Scientist: The target is the putative transcriptional regulatory protein MJ0173 from Methanocaldococcus jannaschii.

Target sequence: MVEDSFLTDTQIKVLKLRKKGLTQEEIAKMLGTSRANISMIEKRAKENIKKAYNTIKIYNRIMAPLSIEIEEGTDVLEIPDIVFKKADEEGIKVKYNTLELIELIKENASEFIEKRTVKKKFKIYILENGDLDVGGS

Starting binder: MIRYNLSGFSDGERAEIAAAAEELAKEIMKRLKVPARIENRIVENYERKLARGGGKVSKEVKEDHERKMAVISRALRPHLIVYFEVLSAIEDAQ

This is the structural model for those sequences.
């Protein structure tokens, strides 16, 4: 492997074997180590993957041409119109329709929403490619 | 926002309510895809007009686009309201 990444060669090997369906015990036997060591390697690999994903999310939010603050008390059903209006004003294409935005908000902003109402303010970031990210302020 | 009160229902009854609500929520989302596809077509047509005009359209074209989007929003809103009431029932059953 010539690509630089946050995963070690051993971590990659363990992840590949887990994907094939092998248990940690089986991998430990194959690699001549303990199941506890394989568990630790797998845990560290998953932590590295999460950190890399979060690093990309933070970078994309910093570089986003537009962010929209969604206030506490906002009706979730009104959010797509808010996003479309702001994006149109800035000349930015949003790559999602109304239904897709509702689904994204439910999946990614659930901690800020109760039922149909925004319970805690959050931000929607419109990325350069028209993709969206949601997160805390 | 409406909160559903499920006090007085057993754990088994709550599980049945949640399962039925989950199936209904999925069905509602499937049905919403038709007006969502129409929305996509309206947006694509508008974007074509923008590209043809170098990023600008007449007031009449913009107003026509806005009217079409309002019709779609009106078609979607009642179903989205029901969808969120169903999701509320799922949340309350837990």

Colleague: Every structure and outcome here is computed, with designs judged by their predicted interfaces rather than measured affinities.

Scientist: What does E39Y+E91Q do to the binder?

Colleague: Predicted binding is greatly reduced, and no reliable complex emerges. Binder Glu39 originally sits against target Asn97 and hydrogen-bonds to Thr98, including its backbone, while binder Glu91 only grazes target Lys115. Losing those hydrogen bonds is the likelier cause, though neither mutation is isolated.

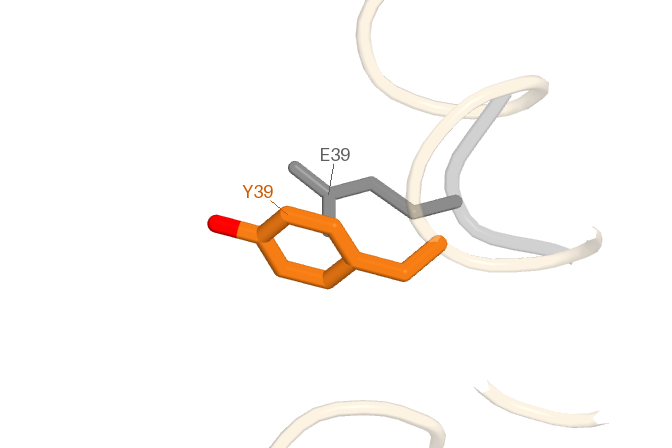
E39Y, with the old binder overlaid on the new pose: old side chains are gray, new ones orange and target residues blue, though none is near enough to appear here. Here and below, any dashes link polar atoms that lie close in one sampled model; the description keeps to bonds found in a majority of the models.

Scientist: And M1Y+E47W, again from the start?

Colleague: It ranks far higher and becomes the baseline. In the binder's first helix, Trp47 trades a salt bridge with target Lys93 for packing across Gly91, Ile92 and Lys93. Binder position 1 loses its contact with target Glu114. The broad ring plausibly helps, but the gain belongs to the pair.

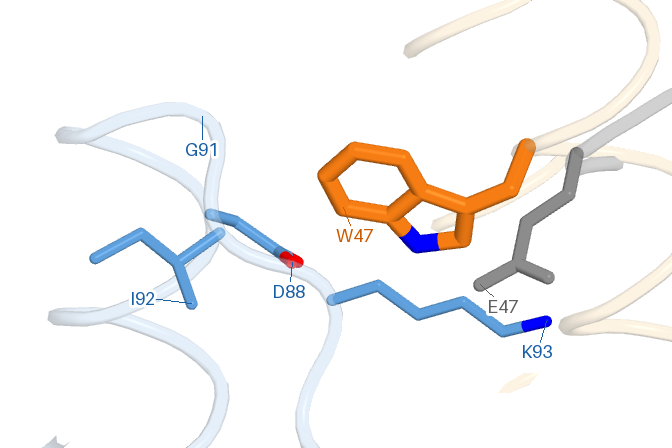
E47W beside target Asp88, Gly91, Ile92 and Lys93.

Scientist: How does W47D+I81Y fare?

Colleague: It is predicted to bind far worse. Binder Asp47 forms a salt bridge with target Lys93 but gives up the ring's packing. On the second helix, Tyr81 presses against target Leu77 and Arg116, which isoleucine only brushed, and binder Arg77 switches from target Asp75 to Asp81. The added bulk may disturb that patch.

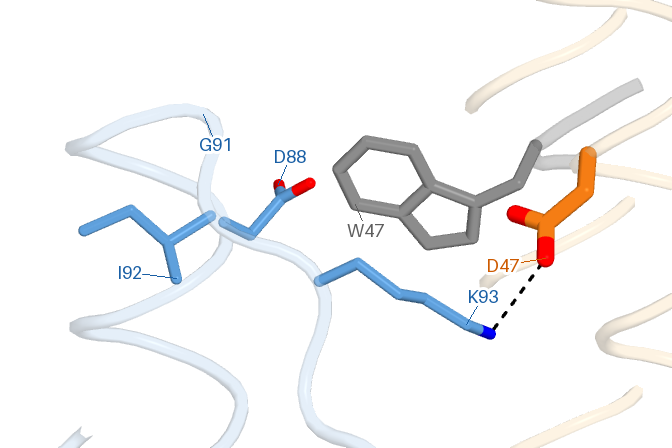
W47D beside target Asp88, Gly91, Ile92 and Lys93.

Scientist: What about E39T+L76H+I81E?

Colleague: The calculation strongly disfavors it and finds no dependable placement. Binder Glu39 and Leu76 both meet target Thr98 in the baseline. Threonine may be too short to keep the hydrogen bonds, while the other mutations make nonpolar positions polar.

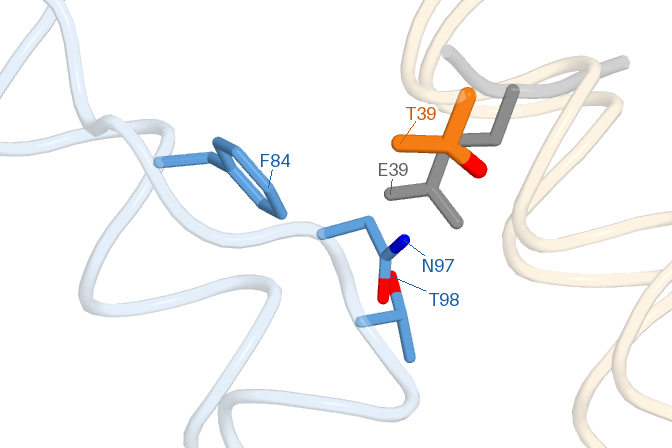
E39T with target Phe84, Asn97 and Thr98.

Scientist: The next trial is A36I+S73Y+S88Y.

Colleague: It ranks lower, despite new contacts. Binder Ile36 adds target Asn97, Tyr73 hydrogen-bonds to target Leu77 and Glu78, and Tyr88 reaches target Lys106. However, binder Met29 and Glu39 lose their packing with target Glu103 and Asn97, respectively, so the larger side chains may shift the fit.

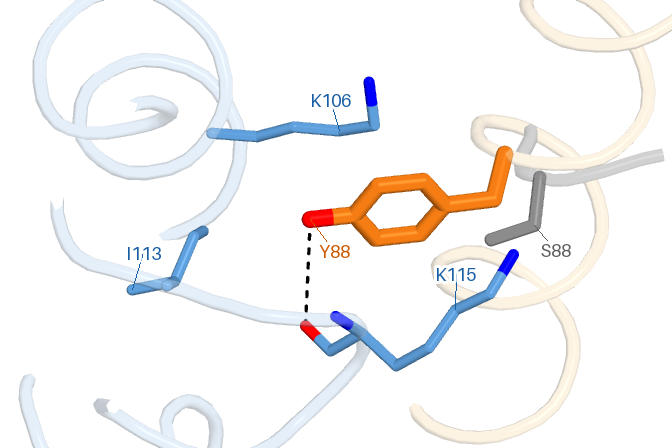
S88Y near target Lys106, Ile113 and Lys115, with the old binder overlaid on the new pose.

Scientist: What happens with Y1S+W47T+R77F?

Colleague: It is expected to hurt badly. Of tryptophan's partners, binder Thr47 keeps only target Lys93. Binder Phe77 exchanges a salt bridge with target Asp75 for packing against Leu77 and Thr98. A positive charge may suit that acidic neighborhood better, even with target Arg116 nearby.

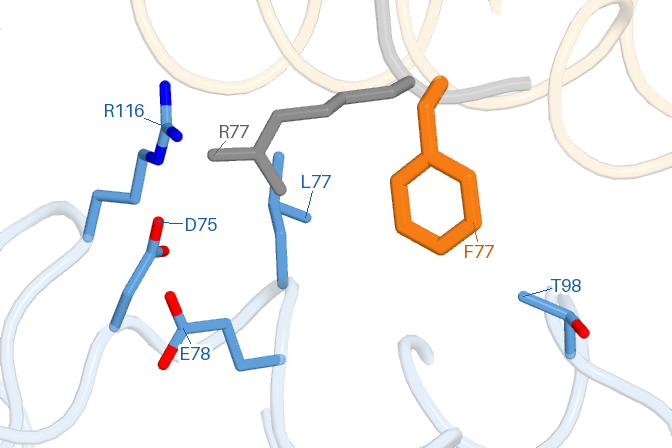
R77F among target Asp75, Leu77, Glu78, Thr98 and Arg116.

Scientist: And R3K+W47D+R74G?

Colleague: Predicted binding is reduced. Binder positions 3 and 74 have no lasting target contact before or after. The main visible change is that Asp47 replaces broad packing with a salt bridge to target Lys93, though indirect effects of the others remain possible.

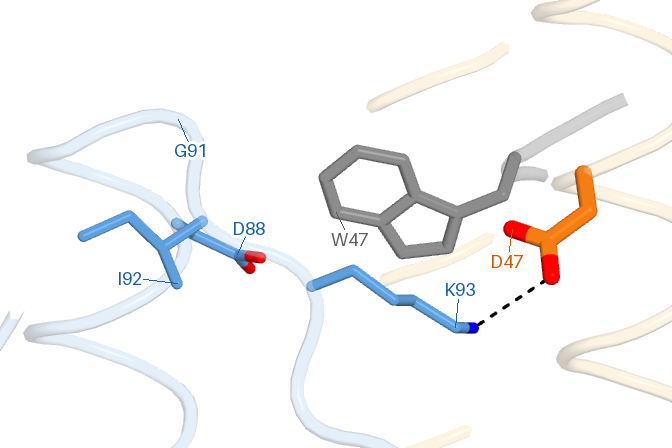
W47D near target Asp88, Gly91, Ile92 and Lys93.

Scientist: How does R3N+I81Q+Y83W compare?

Colleague: It is predicted to bind worse. Binder Asn3 gains a hydrogen bond to target Lys115, Gln81 lies more fully against target Leu77 and Arg116, and Trp83 touches target Ile102 as well as Lys106. These added contacts do not explain the decline.

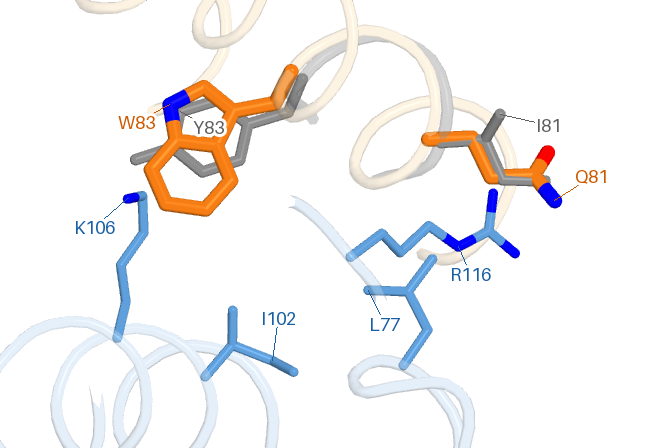
I81Q+Y83W with target Leu77, Ile102, Lys106 and Arg116.

Scientist: What comes of L32V+E39S+W47E?

Colleague: It ranks far lower, with no trustworthy pose. In the baseline, binder Leu32 covers target Leu99, Glu39 bonds to target Thr98, and Trp47 rests by target Lys93. Shrinking all three may remove too much support at once.

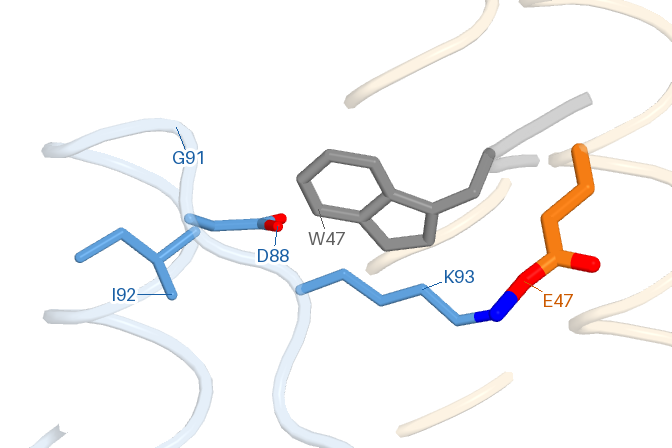
W47E with target Asp88, Gly91, Ile92 and Lys93.

Scientist: And M29H+W47D+D92W?

Colleague: The calculation disfavors it. Binder His29 hydrogen-bonds to target Glu103 but leaves Leu99, Asp47 pairs with target Lys93, and Trp92 forfeits the salt bridge to target Lys115. Binder Phe84 also loses target Leu77 and Ile102, suggesting a looser hydrophobic core.

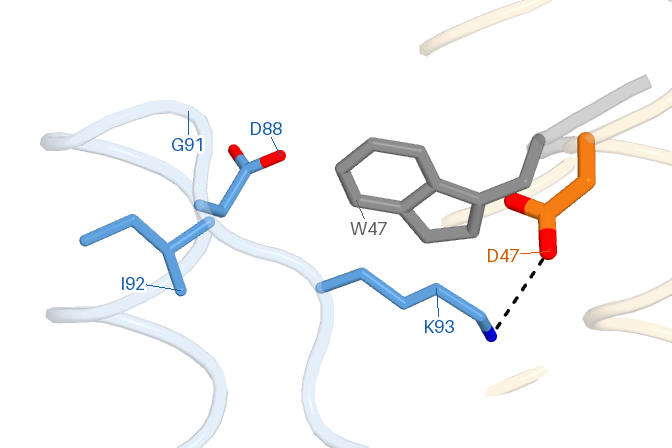
W47D alongside target Asp88, Gly91, Ile92 and Lys93.

Scientist: What does Y1S+W47D+P78A give?

Colleague: Predicted binding is essentially unchanged, so the baseline stays. Binder Asp47 again swaps packing for the salt bridge, and Ala78 makes no stable contact. Binder Ser1 now meets target Lys115, and Tyr83 hydrogen-bonds to target Lys106. These gains may compensate, or tryptophan may matter less than it seemed.

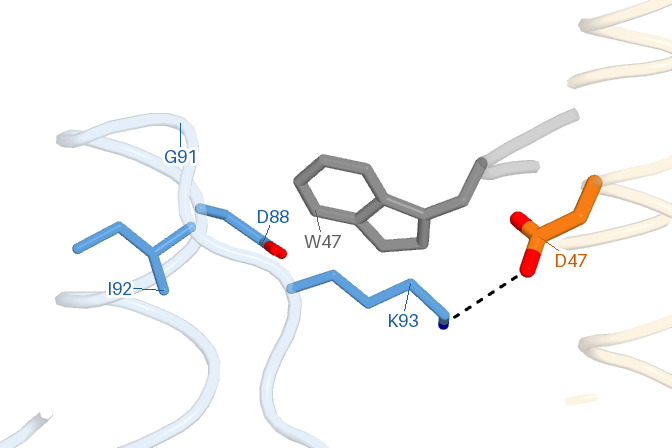
W47D with target Asp88, Gly91, Ile92 and Lys93.

Scientist: How about D11S+N40D+R74G?

Colleague: It is expected to help slightly and becomes the baseline. Binder Asp40 keeps asparagine's hydrogen bond to target Asn97, while positions 11 and 74 still have no persistent partner. The contacts offer no clear reason for the gain.

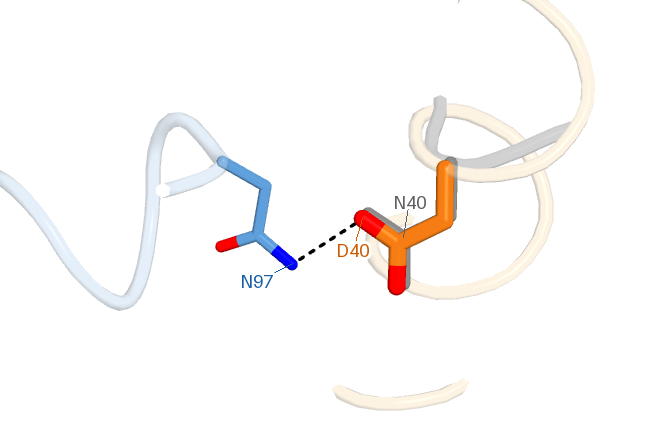
N40D beside target Asn97.

Scientist: The next trial is A36S+W47E+E63R.

Colleague: It ranks slightly lower. Binder Ser36 adds hydrogen bonds to target Asn97, Glu47 pairs with target Lys93 but loses Gly91 and Ile92, and Arg63 finds no partner. Binder Arg77 loses target Asp75, and binder Asp40 approaches the like-charged target Glu100, which may offset the new bonds.

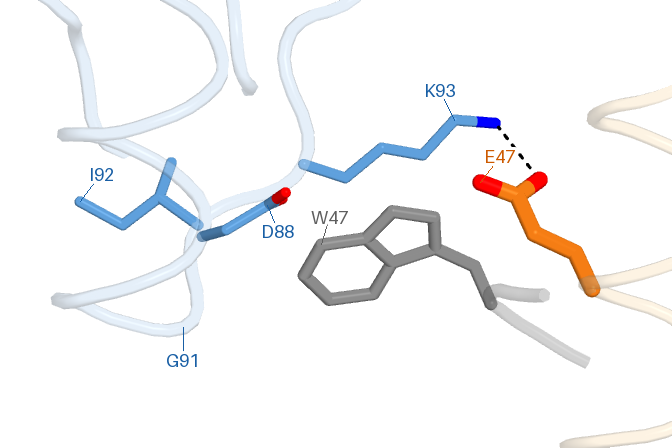
W47E near target Asp88, Gly91, Ile92 and Lys93.

Scientist: And M29Y+E39Q+W47E?

Colleague: Predicted binding is slightly reduced. Binder Tyr29 retains target Leu99 and Glu103, while Glu47 touches only target Lys93. Binder Gln39 preserves the hydrogen bonds to target Thr98. Glutamine matches glutamate's reach, which may explain why this trial is milder than those with tyrosine, threonine or serine there.

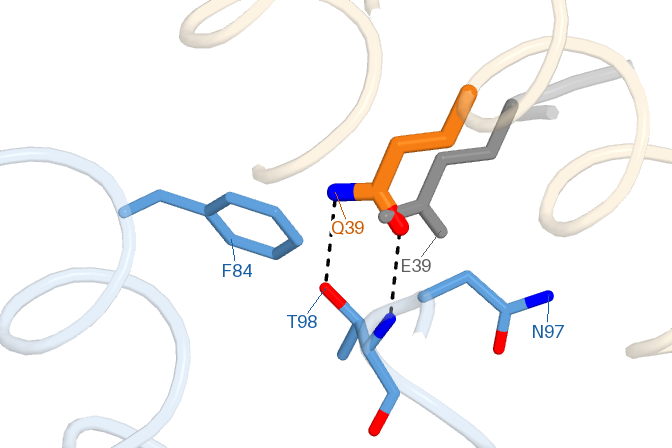
E39Q with target Phe84, Asn97 and Thr98.

Scientist: What about W47D+V71A+Y83W?

Colleague: It is expected to hurt. Binder Asp47 is left with a salt bridge to target Lys93, Ala71 has no steady partner, and Trp83 settles against target Ile102 and Lys106, where tyrosine only grazed Ile102. That extra packing apparently fails to offset the other changes.

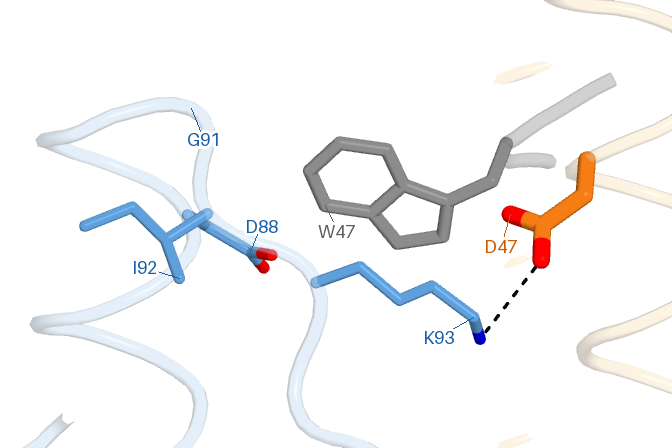
W47D beside target Asp88, Gly91, Ile92 and Lys93.

Scientist: How does Y1S+P78A+Y83W do?

Colleague: It ranks about level and is not kept. Binder Ser1 retains target Lys115 but loses Arg116, Ala78 stays uninvolved, and Trp83 leans on target Lys106. A ring at binder position 1 therefore looks dispensable in this combination.

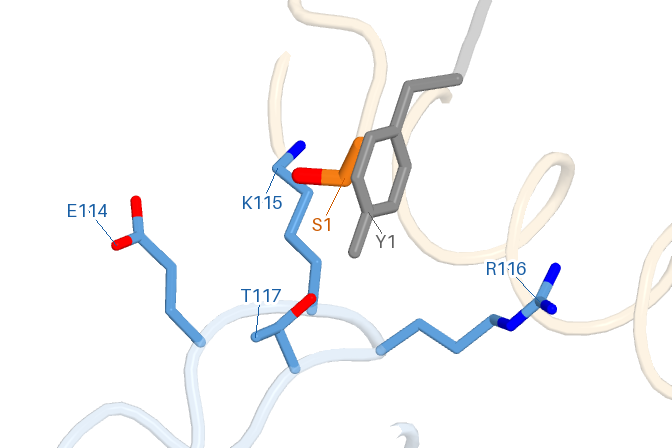
Y1S near target Glu114, Lys115, Arg116 and Thr117.

Scientist: And G8P+P35L+W47D?

Colleague: Predicted binding is slightly improved, making this the baseline. Binder positions 8 and 35 have no stable target contact either way, and Asp47 trades packing for the salt bridge to target Lys93. Binder Leu80 gains target Ile102, while Met29 loses target Glu103. Removing a helical proline and stiffening a loop might adjust the scaffold, but no mutation can be credited alone.

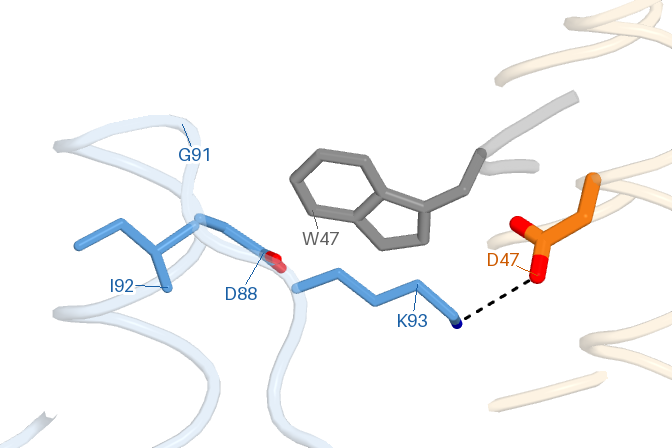
W47D near target Asp88, Gly91, Ile92 and Lys93.

Scientist: Which design is best overall?

Colleague: That last one, carrying M1Y+G8P+D11S+P35L+N40D+E47D+R74G. It is predicted to bind far better than the start, with a confidently modelled interface.

Final binder: YIRYNLSPFSSGERAEIAAAAEELAKEIMKRLKVLARIEDRIVENYDRKLARGGGKVSKEVKEDHERKMAVISGALRPHLIVYFEVLSAIEDAQ

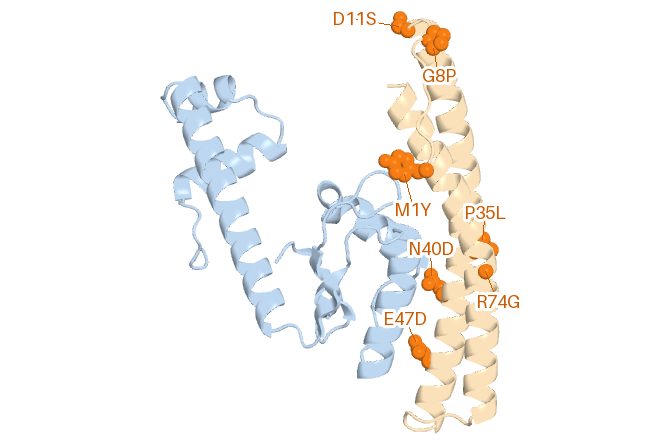
The final complex, with the target pale blue, the binder pale orange and side chains that differ from the start as orange spheres.

Scientist: What does this target want from a binder?

Colleague: The predictions favor a hydrophobic center. Binder Met29, Leu32 and Ala36 gather around target Leu99, and Leu76 meets target Thr98. Binder Leu80, Ile81 and Phe84 cover target Leu77, with Leu80 and Phe84 also reaching target Ile102.

They also favor well-placed polar partners: a glutamate-length hydrogen-bonding side chain at binder position 39 for target Thr98, and aspartate or asparagine at 40 for target Asn97. Binder Arg77 complements target Asp75 and Glu78, while binder Ser88, Glu91 and Asp92 surround target Lys115. Binder position 47 can meet target Lys93 with tryptophan or aspartate, though aspartate's results depend on the accompanying mutations.

The combinations to avoid are those that put a short or aromatic side chain at binder position 39, replace Ile81 with a bulky or polar one, or remove the charge at 77 or 92. Each warning is an inference from grouped mutations, and extra contacts alone do not ensure better predicted binding.